A nanobody against a cupin protein

The starting design is a nanobody modelled against a cupin type-2 domain-containing protein from Campylobacterales, which it grips with CDR1 and CDR3.

Target: MEKIVWQNDVFNGVTIAKLFDGPHSKEIRINLEKGAQMKEHKAPGAIMVQVLSGKVDFSVGNENVILGALDMITLEPNVMHALTALENSIVRLSLSKNDDVSRVFRVLKS

Starting nanobody: QVQLVESGGGSVQAGGSLRLSCAASGYTYLIDTVAWFRQAPGKGDERVAVITITDGSTNYADSVKGRFTISQDNAKNTVYLQMNSLKPEDTALYYCASLSFLSLTDDYDNWGQGTQVTVSS

Co-folded model of the target and the binder:
């Protein structure tokens, strides 16, 4: 059993910390200073992005979604997205590890 | 996206020193770790030094321990490899690579083009 503490009240641009790297997911805290941007990028696995505190403008293509505290959005692998902090924000990014079909197939063959 | 550019390579006699630089640009906040690799003619890649950007922890290949030092200057988004007591065996193309916080594996996801180091007898 491992407790993960998400609270961090230090805001200076965009800062990222890997808080847990488990067998099923990689758990990442993103601190965004008000006005800071994570410009358009993608992740190689499916992600869940939850605003733990603050407010974030989350964009995919031509769509924007405002996420307040406790709101979460999900994305398929390799979907380009960007984040802009409307307030100082703490964001949880959960990056999935469990959908590698080739890894499962390899285990069955041995 | 992250771009990595190496510099500081060149020719030096055995026993000499060189300092390599790996300058990062782009979305540098995504960088978790930086490693230096080398590839000698006819040999595979060797990871010689690794630094974790957030805590400064380092790791070295046995072949370079005590001679090479990896370090960082976060204000310049640059990682250095100080190479002392160079040997002809250290002759290689040296290149840096970075691992993103967003990576699913331990496979480095950004690579520099490399800088040549030649150590003569």
């Amino acid at each position: 059993m491992e407790k993960i503490v998400w609270q961090n009240d230090v805001f200076n641009g965009v800062t990222i910390a890997k808080l847990f790297d488990g067998p099923h997911s990689k758990e990442i805290r993103i601190n965004l200073e008000k006005g800071a941007q994570m410009k358009e990028h993608k992740a190689p696995g499916a992600i869940m992005v939850q605003v733990l505190s603050g407010k974030v403008d989350f964009s995919v293509g031509n769509e924007n979604v405002i996420l307040g505290a406790l709101d979460m959005i999900t994305l398929e692998p390799n979907v380009m997205h960007a984040l802009t902090a409307l307030e100082n924000s703490i964001v949880r990014l959960s990056l999935s590890k469990n959908d590698d079909v080739s890894r499962v197939f390899r285990v069955l063959k041995s | 996206q992250v771009q990595l550019v190496e510099s500081g390579g060149g020719s030096v006699q055995a026993g000499g020193s060189l300092r390599l630089s790996c300058a990062a640009s782009g979305y540098t906040y995504l960088i978790d770790t930086v490693a230096w690799f080398r590839q000698a003619p006819g040999k595979g890649d060797e990871r010689v030094a690794v630094i974790t950007i957030t805590d400064g922890s380092t790791n070295y290949a046995d072949s370079v321990k005590g001679r090479f030092t990896i370090s960082q200057d976060n204000a310049k988004n640059t990682v250095y490899l100080q190479m002392n007591s160079l040997k002809p065996e250290d002759t290689a193309l040296y290149y840096c690579a970075s691992l993103s916080f967003l990576s699913l594996t331990d496979d480095y996801d950004n690579w520099g083009q490399g800088t040549q180091v030649t150590v003569s007898s």

Numbering is sequential along each chain, without an antibody scheme. In CDR1, Y27 leans on target K39, Y29 touches target V14 and M38 and hydrogen-bonds to the K39 backbone, and D32 forms a salt bridge with target K18. In CDR3, F101 covers target I16, A17 and K18, L102 meets target L93, and L104 rests against target P44, L95 and K97. The backbones of F101 and S103 hydrogen-bond to target K26.

All structures and binding effects here come from calculation rather than experiment. Each round makes swaps in the nanobody and is compared with the incumbent, the best design so far.

Problem. What does T28I do in CDR1?

Solution. Predicted binding is essentially unchanged. Neither threonine nor isoleucine keeps steady contact with the target, so the added hydrophobic surface has no partner.

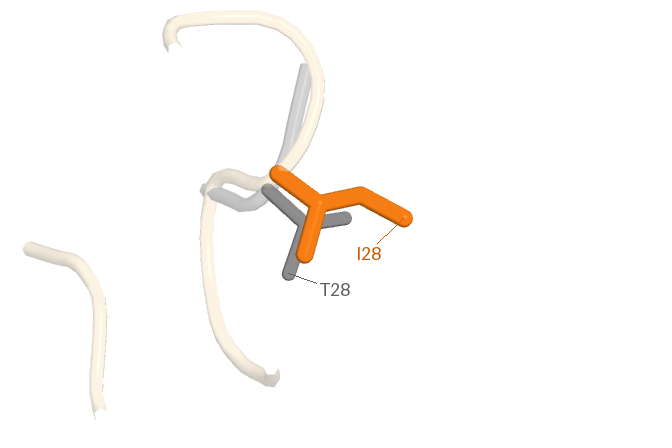
T28I, with no target residue near enough to draw; close-ups show old side chains gray, new ones orange and target residues blue. Throughout, dashed lines are the polar contacts of just the one model drawn; some don't hold up in repeat predictions, and the text doesn't count them.

Problem. How does L104T fare in CDR3?

Solution. The modelled interface holds level. Threonine keeps target L95 but gives up P44 and K97, suggesting that leucine's extra reach is dispensable. The incumbent stays.

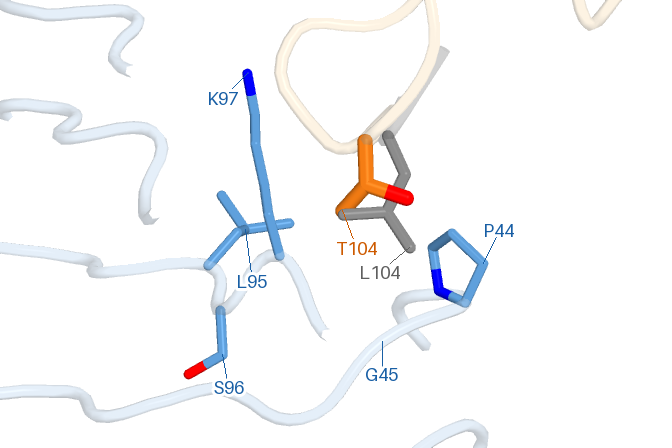
L104T beside target P44, L95 and K97.

Problem. What follows from Y29F/F101L, a swap in each loop?

Solution. The design is predicted to bind worse. F29 keeps target M38 but loses V14 and the K39 hydrogen bond. L101 retains target I16 and K26 while leaving A17 and K18, and binder Y27 slips off K39. This round cannot divide the blame.

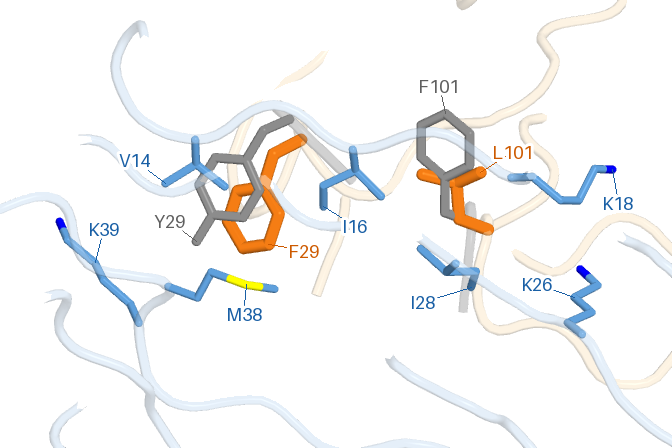
Y29F/F101L among target V14, I16, K18, K26, M38 and K39.

Problem. What happens when D32R reverses a charge in CDR1?

Solution. This is expected to reduce affinity. The salt bridge to target K18 gives way to a positive side chain near both K18 and K26, where repulsion is likely.

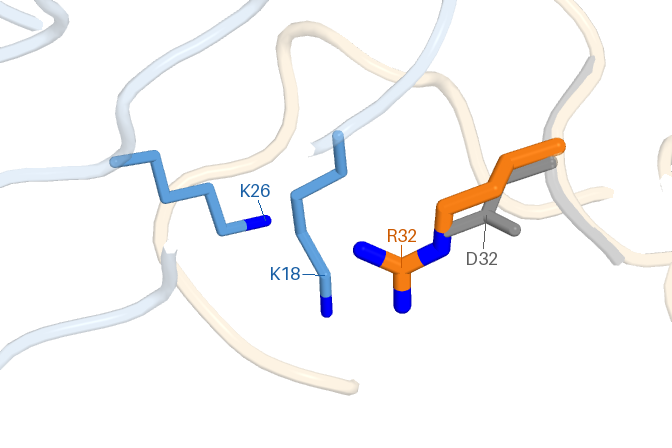
D32R near target K18 and K26.

Problem. And D32E/S100L, in CDR1 and CDR3?

Solution. Predicted affinity stays about the same, and neither swap is kept. The longer glutamate lies along target K18 and forms salt bridges with both it and K26, while leucine, like serine, only grazes K26. The added contacts bring the pair no net gain.

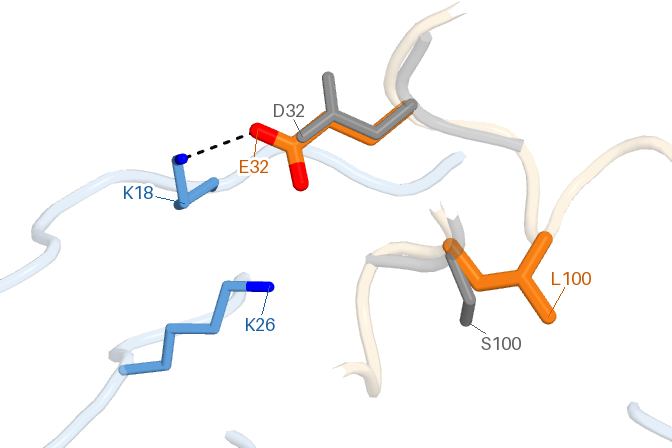
D32E/S100L near target K18 and K26.

Problem. How does CDR3 take L102N?

Solution. The modelled interface deteriorates sharply. Leucine lies against target L93, but with asparagine the nanobody cannot be placed reliably. A polar amide probably suits that hydrophobic spot poorly, though there are no trustworthy new contacts to inspect.

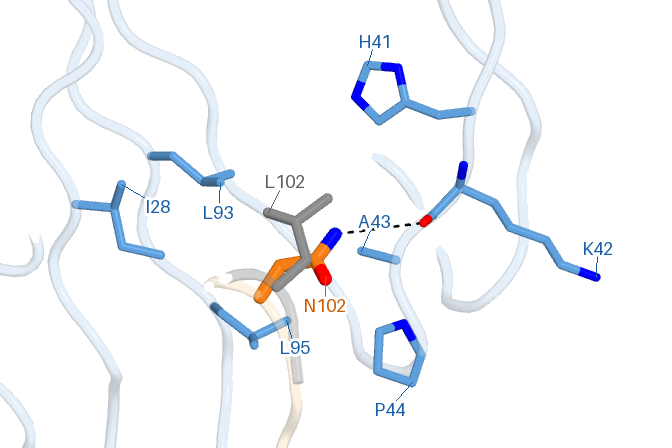
L102N near target I28, H41, L93 and L95.

Problem. What if Y29K accompanies it, as Y29K/L102N?

Solution. This design is predicted to bind far worse, again with an uncertain placement. It replaces the ring at target V14 and M38 as well as the leucine at L93. Since L102N alone is so damaging, the lysine's effect cannot be read.

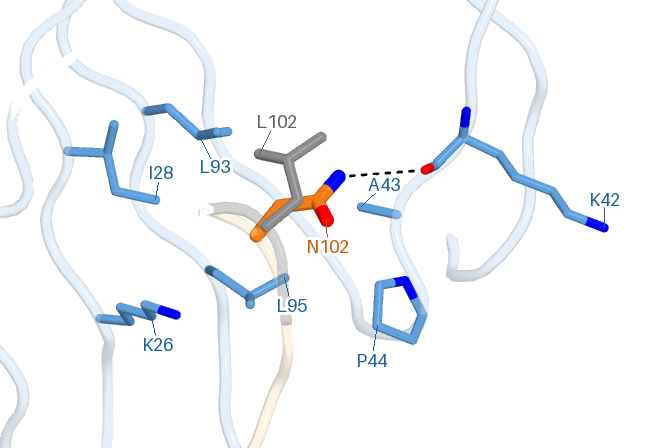
The L102N swap near target I28, P44, L93 and L95.

Problem. What does Y29F do alone?

Solution. It is expected to reduce affinity. Phenylalanine keeps target V14 and M38 and adds I16 and H41, but the hydrogen bond to the K39 backbone is gone. Tyrosine's hydroxyl seems worth more here than the wider contact.

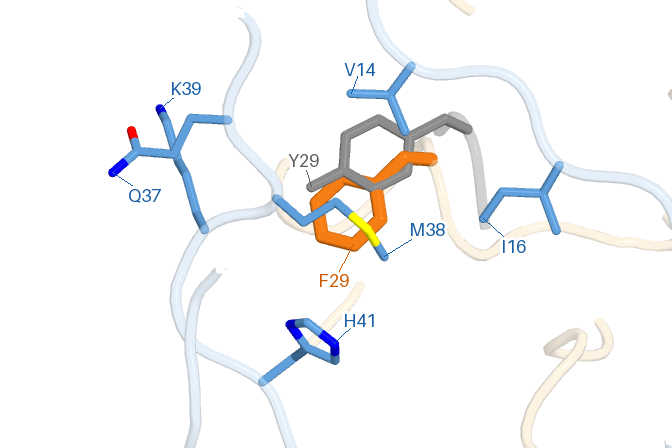
Y29F beside target V14, I16, M38, K39 and H41.

Problem. One position along CDR1, what about L30F?

Solution. The modelled interface improves. Leucine only brushes target I16 and M38, whereas phenylalanine settles against both and reaches H41. The broad ring plausibly fills a largely nonpolar space. L30F joins the incumbent.

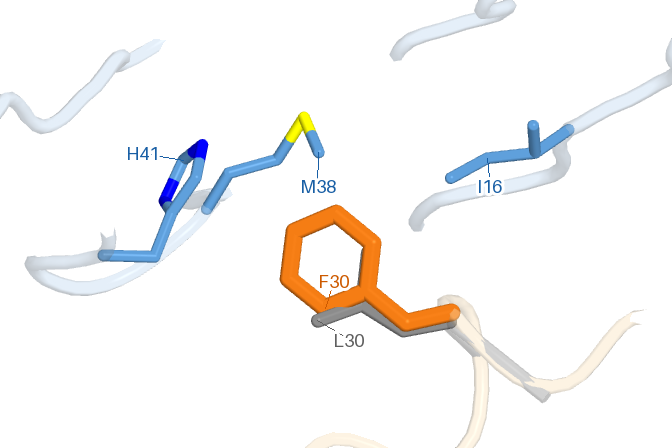
L30F beside target I16, M38 and H41.

Problem. How does Y27Q fare in CDR1?

Solution. The design is predicted to bind better and becomes the incumbent. Tyrosine leans on target K39, while glutamine hydrogen-bonds to the backbone of K39 and E40. A flexible amide appears well matched to this loop's backbone.

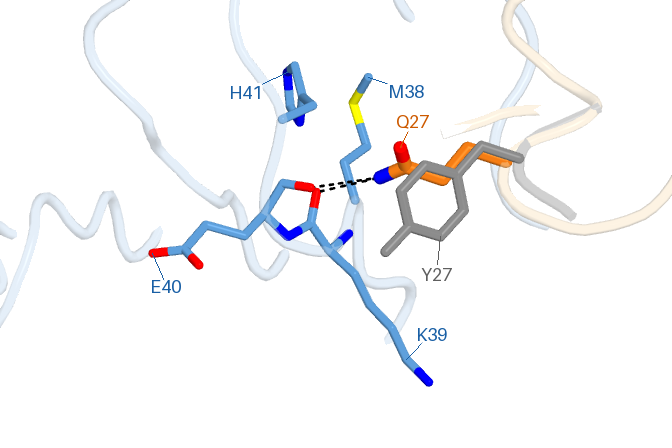
Y27Q near target K39, E40 and H41.

Problem. What does F101L do by itself in CDR3?

Solution. The modelled interface deteriorates. Leucine keeps target I16, K18 and the K26 hydrogen bond but loses A17. Binder Y29 gains I16 and drops its bond to K39. The ring probably covers this strand better and may steady CDR1.

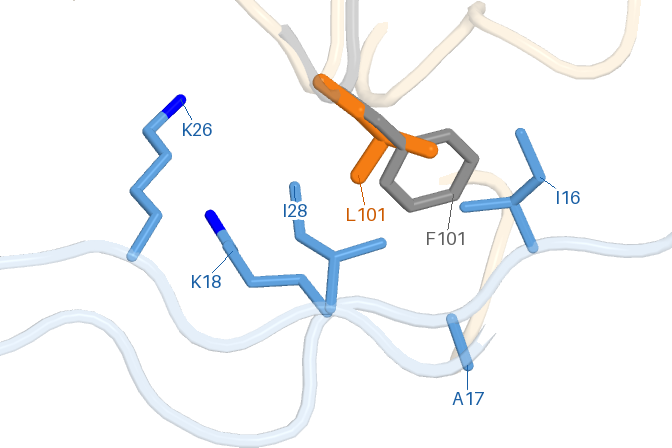
F101L beside target I16, A17, K18 and K26.

Problem. What comes of F30A/S100N, in CDR1 and CDR3?

Solution. The pair is expected to reduce affinity. Alanine leaves target M38 and H41 and scarcely reaches I16, and asparagine loses serine's faint touch on K26. Binder F101 shifts from A17 and K18 toward I28 and M38, L102 gains A43, and Q27 releases K39. The missing ring is a plausible cause, though it is not isolated.

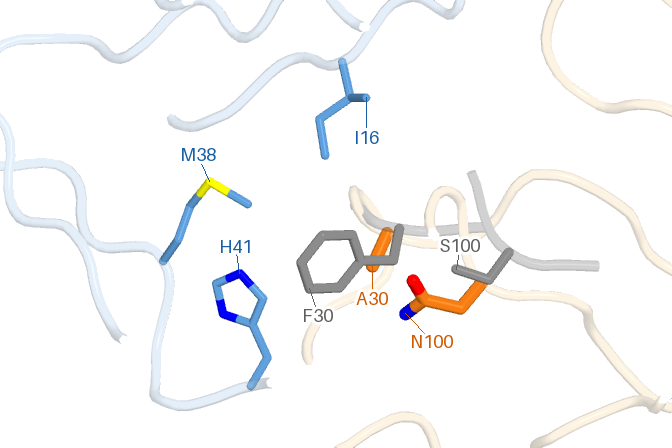
F30A/S100N, shown with target I16, M38 and H41.

Problem. What about adding a hydroxyl with F30Y?

Solution. Predicted binding is worse. Tyrosine meets the same target I16, M38 and H41, and binder L102 even gains H41 and L93, so the contacts do not explain the result. The hydroxyl may be costly to bury.

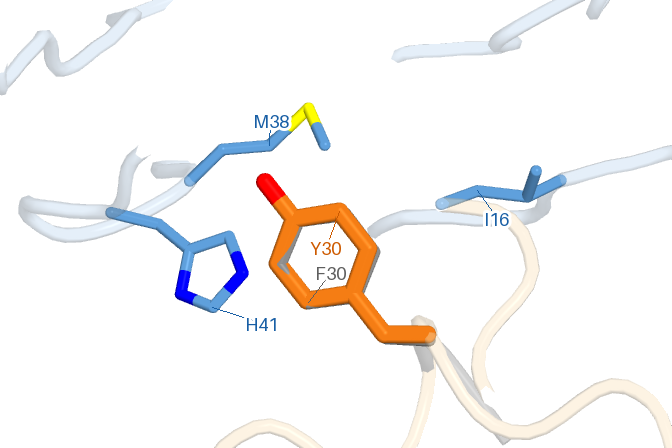
F30Y beside target I16, M38 and H41.

Problem. How does Y29G/S103E, spanning both loops, turn out?

Solution. The modelled interface deteriorates greatly. Glycine abandons target V14, M38 and K39, only skimming I16. Glutamate keeps the backbone bond to K26 and adds P44, which binder L104 loses. Binder Q27 trades its K39 bond for contact with H41, and F101 trades A17 for I28. Removing the ring may unsettle both loops, but glutamate could contribute.

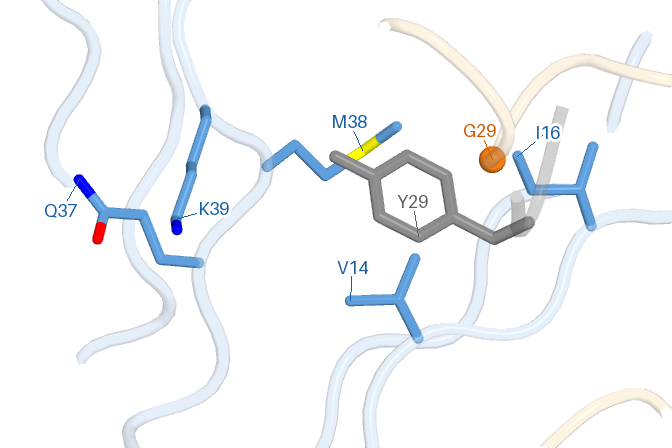
The Y29G swap near target V14, I16, M38 and K39.

Problem. What is the effect of D32E/Y108F, in CDR1 and CDR3?

Solution. The pair is expected to enhance affinity, and both swaps enter the incumbent. Glutamate preserves the salt bridge to target K18, and neither ring at 108 has steady target contact. The contacts leave the gain unexplained, and neither swap can take sole credit.

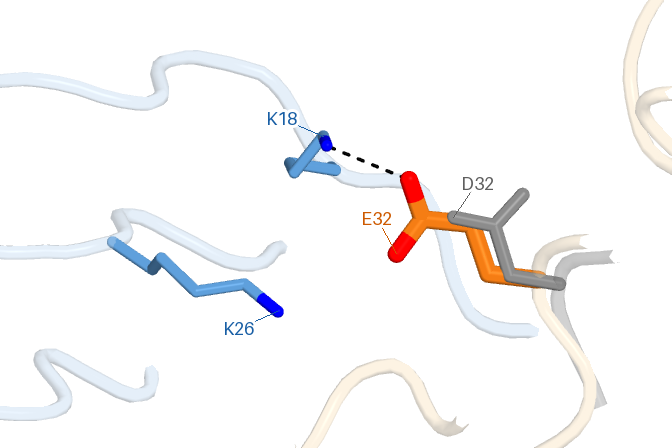
The D32E swap near target K18 and K26.

Problem. What happens on restoring leucine with F30L?

Solution. The design is predicted to bind worse. Contact with target H41 disappears and that with I16 and M38 becomes marginal, supporting the idea that leucine underfills this space.

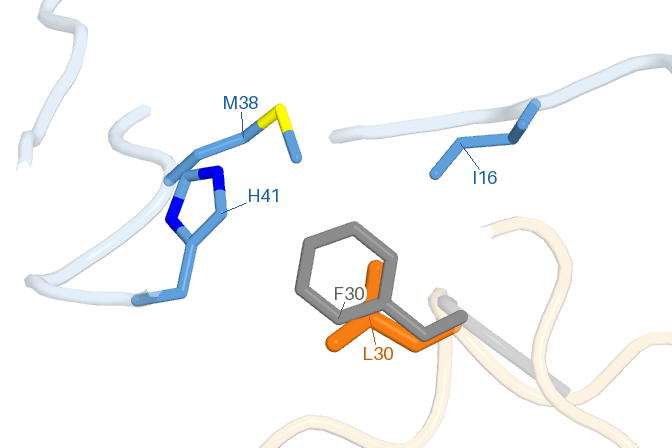
F30L beside target I16, M38 and H41.

Problem. What follows from Y29W/L104N, one swap per loop?

Solution. The modelled interface deteriorates. Tryptophan touches target V14, I16 and M38, as tyrosine now does. Asparagine exchanges leucine's contacts with P44, L95 and K97 for a hydrogen bond to the S96 backbone. Binder S100 gains a backbone bond to K26, and L102 gains H41. Either the bulkier ring or the lost nonpolar contact could be responsible.

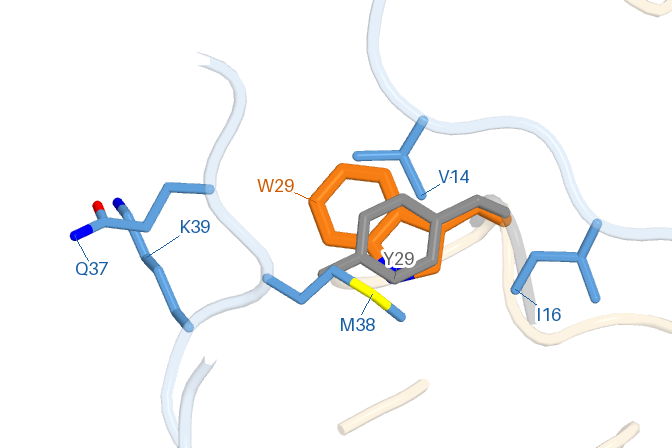
The Y29W swap near target V14, I16 and M38.

Problem. What if F30G removes that CDR1 side chain entirely?

Solution. This is expected to reduce affinity severely. Glycine loses target M38 and H41 and hardly meets I16, probably leaving a gap and a looser loop. Binder L102 gains L93 and binder D106 moves away from the like-charged target D21, without making up the loss.

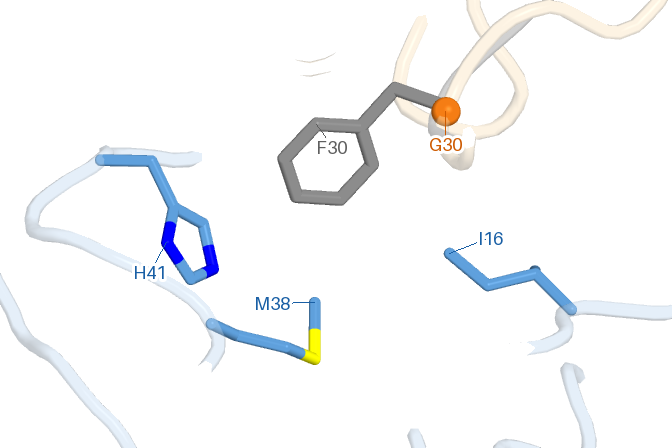
F30G beside target I16, M38 and H41.

Problem. How does the return to tyrosine, Q27Y, fare?

Solution. It is predicted to bind worse. Glutamine's hydrogen bond to the target K39 backbone is replaced by contact against K39 and a bond to the E40 backbone. That does not obviously explain the decline, but both comparisons at this position favor glutamine.

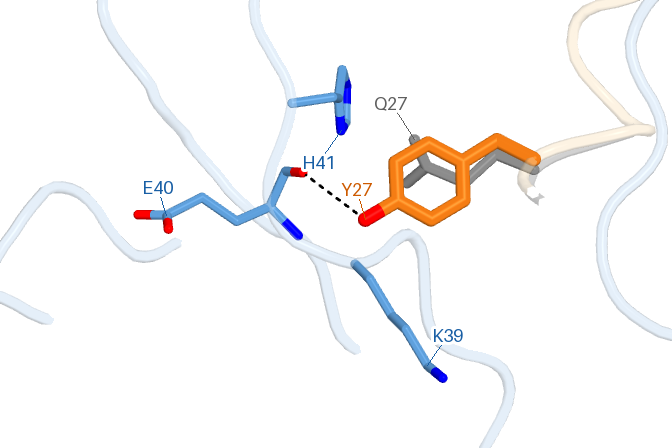
Q27Y near target K39, E40 and H41.

The best design overall carries Y27Q/L30F/D32E/Y108F. It is predicted to bind far better than the start, with a confidently modelled interface.

Final nanobody: QVQLVESGGGSVQAGGSLRLSCAASGQTYFIETVAWFRQAPGKGDERVAVITITDGSTNYADSVKGRFTISQDNAKNTVYLQMNSLKPEDTALYYCASLSFLSLTDDFDNWGQGTQVTVSS

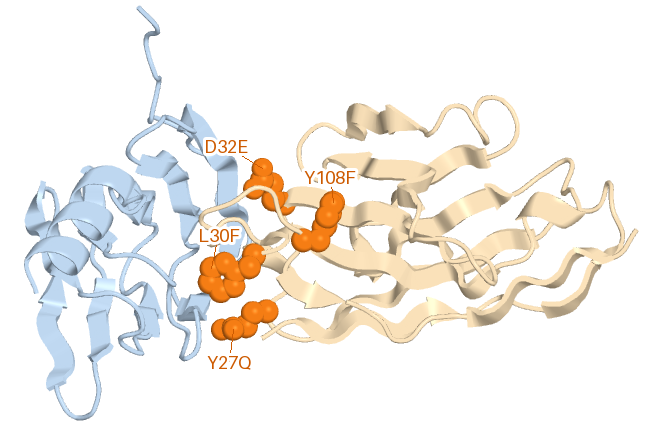
The final complex, with the target pale blue, the binder pale orange and side chains that differ from the start as orange spheres.

The predictions favor aromatic cover for the target's V14, I16, A17, M38 and H41, supplied by tyrosine at binder position 29 and phenylalanine at 30 and 101. Position 30 is particular, since smaller side chains and tyrosine all fare worse. They also favor glutamine at 27 for the target's K39 backbone, an acid at 32 for K18, and the backbone bonds from 101 and 103 to K26. Leucine is worth keeping at 102, although its contact with target L93 comes and goes and is not steady in the final model.

Positions 28 and 104 tolerate isoleucine and threonine respectively, and F108 is supported only alongside E32. Binder D106 remains near target D21, a possible repulsion that no swap at that position tests. The predictions argue against positive charge at 32, asparagine at 102, removing the hydroxyl at 29, and shrinking the rings at 30 and 101.